# Substitutions in a minibinder against a bacterial DUF2442 protein

The target was a bacterial DUF2442 domain-containing protein, possibly a single domain of it. Its site combined loops and short helical stretches, presenting exposed backbone, aromatic rings and several acidic side chains.

Target sequence: MLHLIKQINRVEPFKLNVLFNTGETKTVDLNQKLIDWSRSENSKFKDLLNPDYFMTVKLNTDLETVYWDNGIDFCPDSLYDWGK

Starting minibinder, 93 residues: GKRRLTARVVEVRDPNDNPEELDRIKEIALNIAKNLEVEEGESLPKVLKSFLKALRESLKEAGIKHASLSIEGNKITVETEDLNSITLEFSLQ

This is the structural model for those sequences.
């Protein structure tokens, strides 16, 4: 089953609370993942470690995903698996 | 008439030496582009949204987890959780 993000309820550095198409609400803590994934010097994930930038996350209503203007779009199935 | 979505690989980064996974992602993406039905008059951005949905489904079915799918204009970059990446450039023909 493909998970989709219906709504962003709350944003904190570096957490997302989101509503899935399953009706479930989960909080996803991305801090450690962003640290791990920003190891590359050219990684766009480093931008997300800036708390003010992380807070600019948007909902793409056509794809039903979360994204940032730098192009990063996390897989909703991964967010579902990581969330609590 | 029908239009075709075409794709080509324009960048590969494999710092963690997993060429087999990147080849699988490439093959999946190119197959989706080849088989995607594009209606006359559809814009590239709309077609790429359909492509992304299909790509996510196919990557999940193949057991390939990804950290990010990035869209910049006519390019899509898939970054794996191992921080390897492949970038495809798209056009309608």
């Amino acid at each position: 089953m493909l998970h989709l993000i219906k709504q962003i309820n709350r944003v904190e550095p570096f957490k997302l609370n989101v509503l899935f198409n399953t009706g479930e609400t989960k909080t996803v803590d991305l801090n450690q993942k962003l640290i791990d994934w920003s190891r590359s010097e050219n990684s766009k994930f480093k931008d997300l470690l800036n708390p003010d930038y992380f807070m600019t996350v948007k909902l793409n209503t056509d794809l039903e995903t979360v994204y940032w203007d730098n192009g990063i779009d996390f897989c909703p199935d991964s967010l579902y698996d990581w969330g609590k | 008439g029908k239009r075709r979505l075409t794709a080509r690989v324009v960048e590969v980064r494999d710092p963690n030496d997993n060429p087999e996974e990147l080849d699988r992602i490439k093959e999946i993406a190119l197959n989706i582009a080849k088989n995607l039905e594009v209606e006359e008059g559809e814009s590239l951005p709309k077609v790429l949204k359909s492509f992304l949905k299909a790509l996510r489904e196919s990557l999940k079915e193949a057991g390939i987890k990804h950290a990010s799918l990035s869209i910049e204009g006519n390019k899509i970059t898939v970054e794996t959780e191992d921080l390897n990446s492949i970038t495809l450039e798209f056009s309608l023909q």

All structures and binding effects described here were computed, and none has been tested experimentally. Each step made a substitution in the parent sequence, meaning the best binder so far.

## 1. p.Arg56Tyr

Binder Arg56, on helix 2, lay against target Thr65 and Pro76 and formed a salt bridge with Asp73. With tyrosine, computed binding went down, and the starting design remained the parent sequence. The variant could not be placed reliably, so blaming the lost charge is only a conjecture.

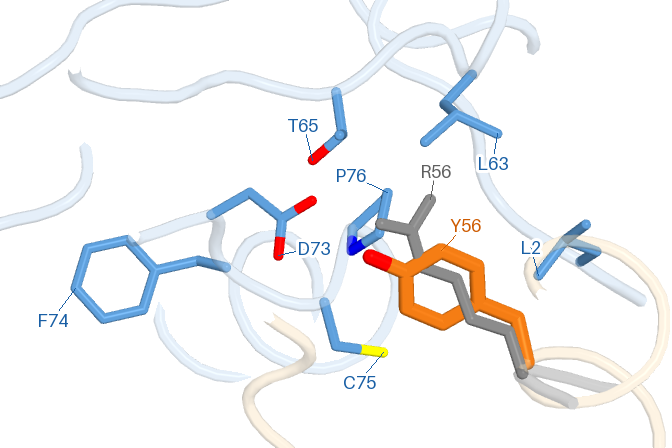
p.Arg56Tyr near target Thr65, Asp73 and Pro76, with the old side chain gray, the new one orange and target residues blue. These views use one predicted model apiece and draw its polar contacts as dashes; the text follows the consensus of the predictions, so the two can differ.

## 2. p.Glu79Phe

On strand 3, binder Glu79 only grazed target Phe45. Computed binding went up with phenylalanine, which was carried forward. The ring rested against target Asn42 and Phe45, probably covering this partly aromatic surface better than a carboxylate could. Hydrogen bonds also appeared from the binder's Leu69 backbone to target Asp73, and from binder Ser70 to target Lys44.

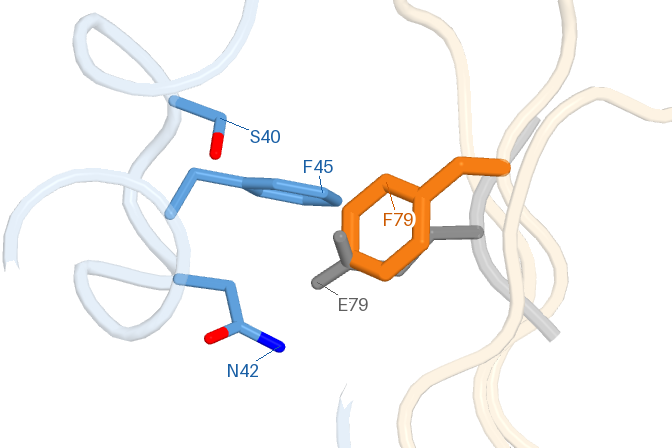
p.Glu79Phe beside target Ser40, Asn42 and Phe45.

## 3. p.Leu69Ala

Binder Leu69, on strand 2, hydrogen-bonded to target Asp73 through its backbone. Alanine sent computed binding sharply up and joined the parent sequence. The backbone bonds persisted, while binder Leu52 and Arg56 gained contacts with target Leu63 and Cys75, respectively, and binder Ser70 lost its hydrogen bond. The smaller side chain may have let helix 2 settle closer to the target.

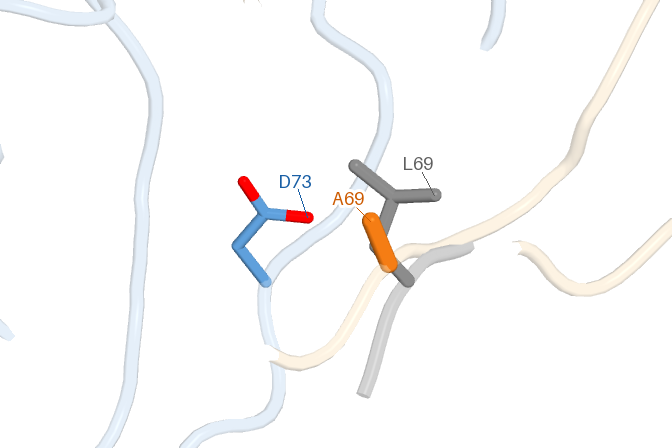
p.Leu69Ala opposite target Asp73.

## 4. p.Arg56Tyr

Binder Arg56 now touched target Leu2, Cys75 and Pro76, still pairing with Asp73. In this background, tyrosine took computed binding far down and was discarded. It hydrogen-bonded to target Asp73 and contacted Phe74, Cys75 and Pro76, but binder Lys49 and Lys65 lost their salt bridges. A neutral hydrogen bond apparently could not replace the charge pair.

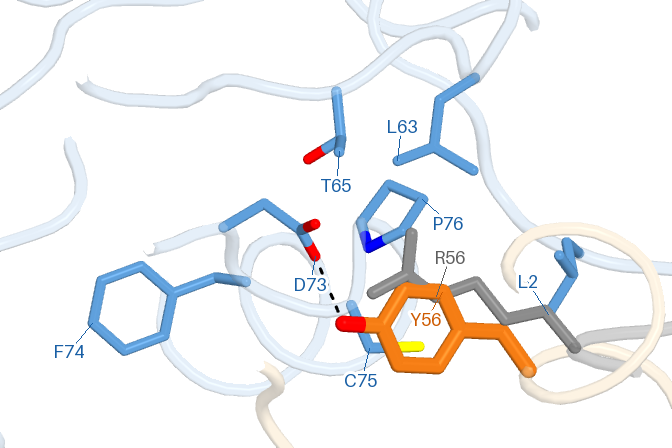
p.Arg56Tyr among target Asp73, Phe74, Cys75 and Pro76.

## 5. p.Lys53Asp

Binder Lys53, on helix 2, formed a salt bridge with target Glu64. When its charge was reversed, computed binding went down steeply, so lysine stayed. Aspartate only brushed target Leu2 and Leu63, and was probably repelled by the target's nearby Asp62 and Glu64.

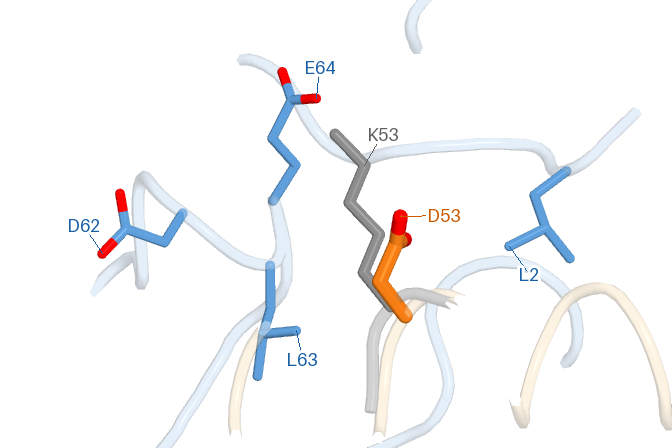
p.Lys53Asp facing target Asp62, Leu63 and Glu64.

## 6. p.Lys60Val

Further along helix 2, binder Lys60 touched target Met1, Leu2 and Asp77, hydrogen-bonding to the Met1 backbone and pairing with the Asp77 carboxylate. Computed binding went far down with valine, which was dropped. Of those contacts only Leu2 survived, as might be expected from a short side chain with no charge or donor group.

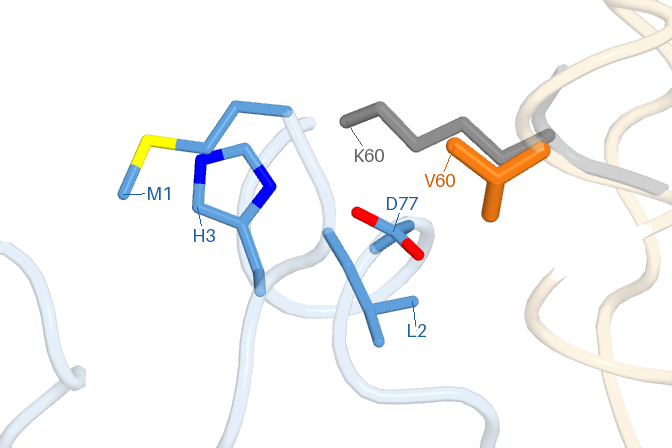
p.Lys60Val near target Met1, Leu2 and Asp77.

## 7. p.Phe79Glu

Binder Phe79, resting on target Asn42 and Phe45, was returned to glutamate. Computed binding went down sharply, and phenylalanine was retained. Glutamate still met target Phe45 but not Asn42, and several helix 2 contacts disappeared. Together with step 2, this suggested that the ring helped seat the wider interface.

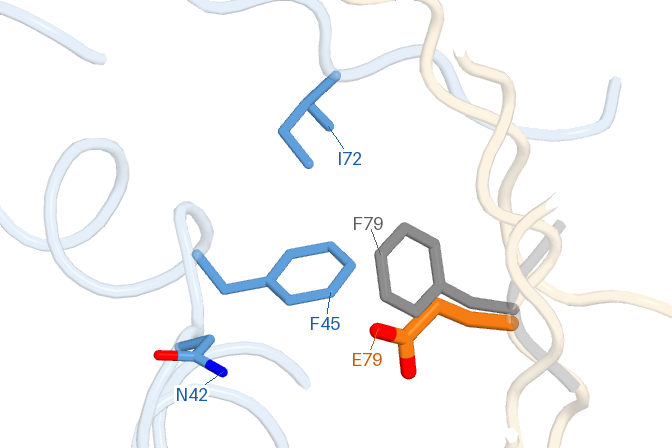
p.Phe79Glu beside target Asn42, Phe45 and Ile72.

## 8. p.Lys49Arg

Binder Lys49, on helix 2, lay against target Asp62 and Leu63, forming a salt bridge with the former. Arginine left computed binding essentially unchanged and was not adopted. It reproduced the same contacts, so the larger cation seemed to offer nothing extra.

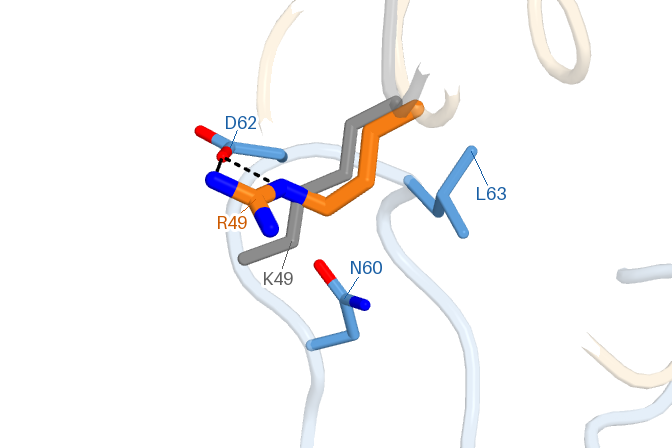
p.Lys49Arg alongside target Asn60, Asp62 and Leu63.

## 9. p.Lys49Ile

The same binder lysine, with its contacts to target Asp62 and Leu63, was next replaced by isoleucine. Computed binding went up, and Ile49 entered the parent sequence. It touched both target residues without the salt bridge. A branched hydrocarbon beside target Leu63 may have been worth more than that charge pair.

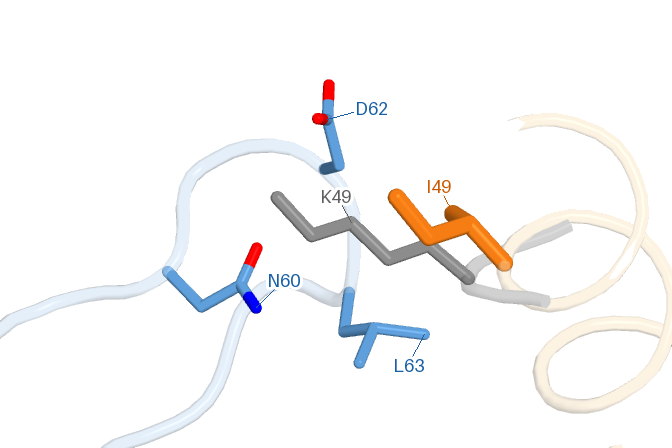
p.Lys49Ile alongside target Asn60, Asp62 and Leu63.

## 10. p.Glu81Asp

Binder Glu81, in a loop, leaned on and hydrogen-bonded to target Trp82, while its backbone bonded to Trp37. Shortening it drove computed binding far down, so glutamate stayed. Aspartate made only glancing contact with target Trp37, Ser78 and Trp82, suggesting that the charge needed glutamate's reach. Binder Arg56 also lost its salt bridge.

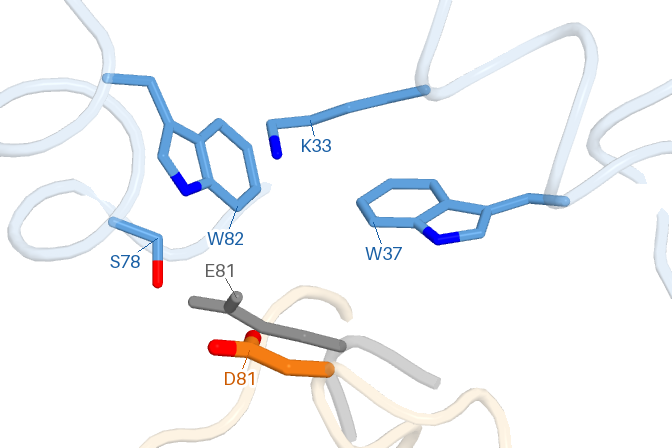
p.Glu81Asp near target Trp37, Ser78 and Trp82.

## 11. p.Lys60Arg

Binder Lys60 linked target Met1 and Leu2 with Asp77. With arginine, computed binding went down, and the substitution was set aside. The hydrogen bond, salt bridge and packing all remained, so the contacts did not explain the decline.

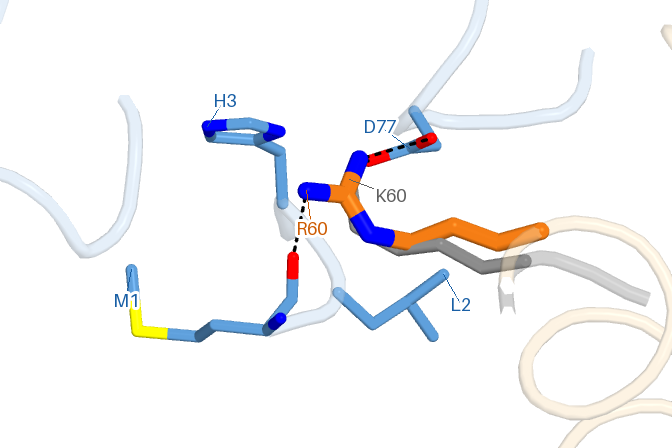
p.Lys60Arg near target Met1, Leu2 and Asp77.

## 12. p.Arg56Ile

Binder Arg56 stretched across target Leu2, Cys75 and Pro76 and paired with Asp73. Computed binding went down heavily with isoleucine, leaving the parent sequence unchanged. The new side chain reached only target Leu2. As with tyrosine, the likely lesson was that this position needed both length and positive charge.

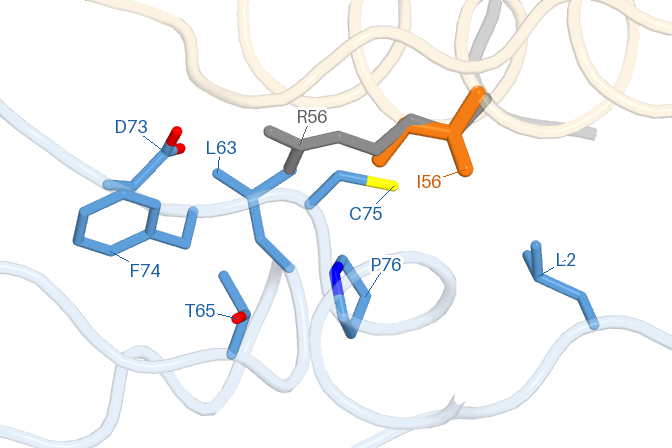
p.Arg56Ile among target Leu2, Asp73, Cys75 and Pro76.

## 13. p.His66Lys

In a binder loop, His66 sat against target Cys75 and bonded through its backbone to Ser78. Lysine brought computed binding far down and was rejected. It kept the backbone bond but lost the cysteine contact, and binder Arg56 no longer paired with target Asp73. The compact ring may have helped organize this region.

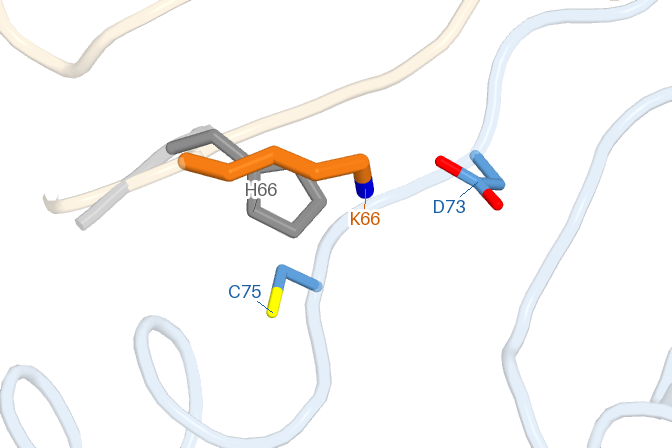
p.His66Lys beside target Asp73 and Cys75.

## 14. p.Glu57Asp

Binder Glu57, on helix 2, scarcely reached target Leu2. Computed binding went down with aspartate, which was not kept. Its own contact was equally marginal, but neighboring binder Arg56 lost its salt bridge and its contact with target Cys75. Aspartate's weaker helix preference might account for an indirect effect.

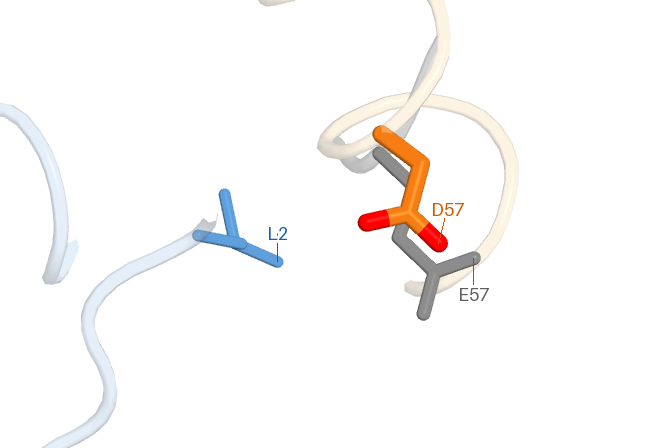
p.Glu57Asp near target Leu2.

## 15. p.Leu83Met

On strand 4, binder Leu83 nestled against target Trp37 and Phe45. Computed binding held about level with methionine, and leucine stayed. Methionine met both rings, suggesting that either hydrophobic side chain could serve.

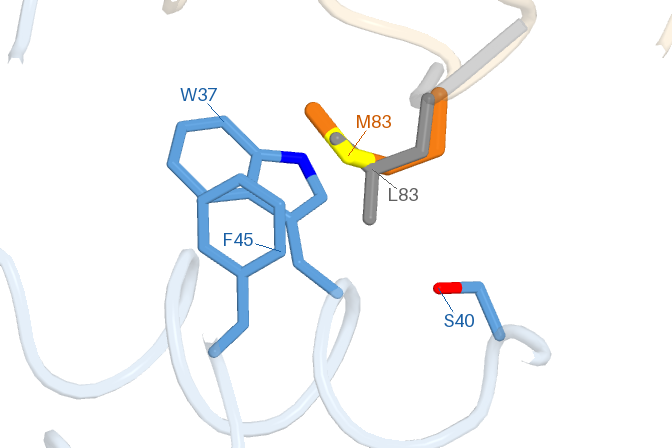
p.Leu83Met against target Trp37 and Phe45.

## 16. p.Glu81Gln

Binder Glu81, hydrogen-bonded to target Trp37 and Trp82, was exchanged for its amide. Computed binding went down, and glutamate was again retained. Glutamine still touched target Trp82 but traded both hydrogen bonds for one to Ser78. Read alongside step 10, this implied that length and the carboxylate both mattered.

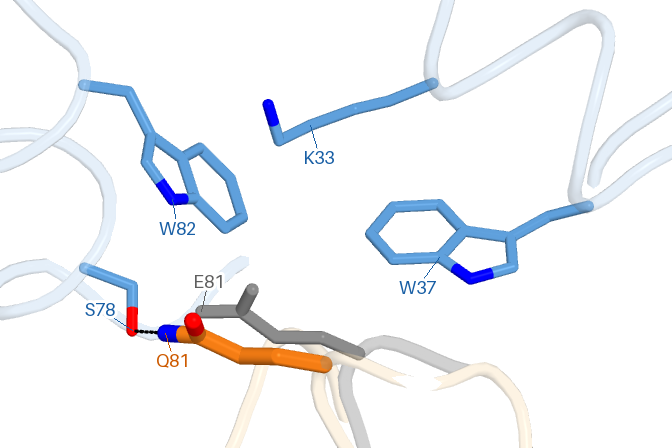
p.Glu81Gln near target Trp37, Ser78 and Trp82.

## 17. p.Arg13Ile

Binder Arg13, on strand 1, had no persistent contact with the target. Isoleucine took computed binding down and was discarded. It merely skimmed target Glu41, while binder Arg56 lost its salt bridge. The local contacts offered no clear explanation.

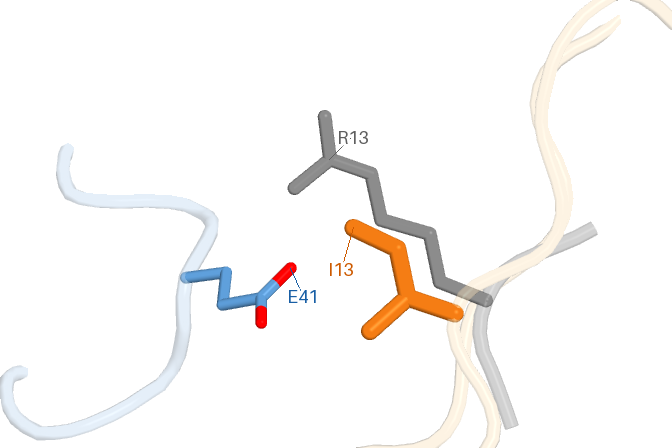
p.Arg13Ile near target Glu41.

## 18. p.Glu72Thr

Binder Glu72, on strand 2, formed a salt bridge with target Lys44. With threonine, computed binding went down, so the parent sequence stood. The short, neutral side chain found no lasting partner. Losing that charge pair was a plausible cause, although the salt bridge of binder Arg56 disappeared too.

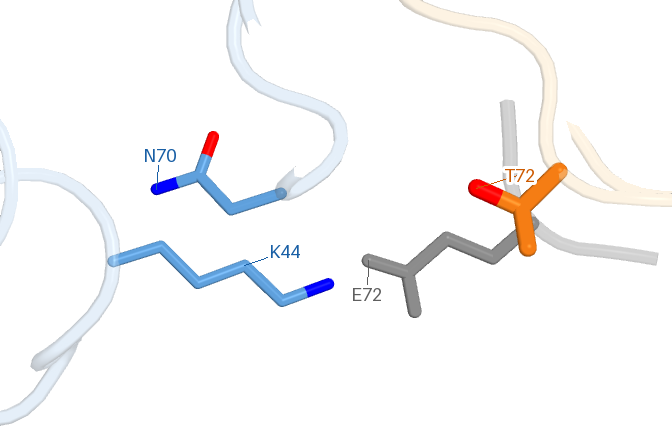
p.Glu72Thr near target Lys44 and Asn70.

## The final design and what the target favors

The best design came from step 9 and carried p.Lys49Ile + p.Leu69Ala + p.Glu79Phe. Its computed binding was far above that of the start, and its interface was predicted with confidence.

Final sequence: GKRRLTARVVEVRDPNDNPEELDRIKEIALNIAKNLEVEEGESLPKVLISFLKALRESLKEAGIKHASASIEGNKITVFTEDLNSITLEFSLQ

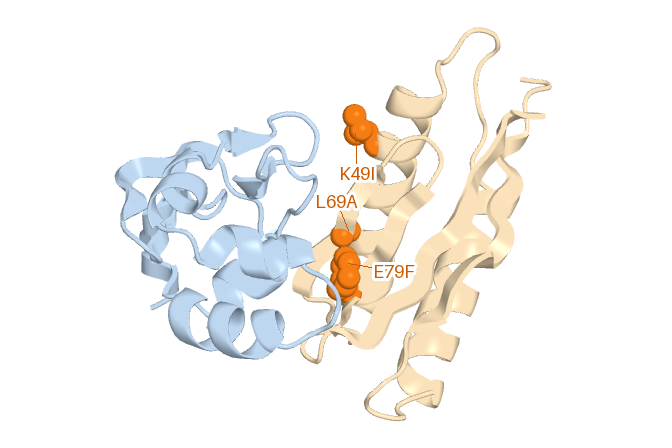
The final complex, with the target pale blue, the binder pale orange and side chains that differ from the start as orange spheres.

The predictions favored a binder helix presenting positive charge to the target's acidic surface: Arg56 toward target Asp73, Lys60 toward target Asp77 and the Met1 backbone, and Lys53 near target Glu64. At binder position 49, beside target Leu63, isoleucine was preferred to either cation tried.

Alongside that helix, they favored a strand pairing its backbone with target Asp73, with a small alanine at binder position 69. The target's aromatic patch at Trp37 and Phe45 suited a ring at binder position 79 and leucine or methionine at 83. Binder His66 against target Cys75, Glu81 against target Trp82 and Glu72 against target Lys44 rounded out the preferred interface.

The models argued against removing or reversing the charges at binder positions 53, 56 and 60, shortening or neutralizing Glu81, and putting an acid at 79. Even conservative or peripheral substitutions could lower computed binding, often alongside loss of the salt bridge between binder Arg56 and target Asp73.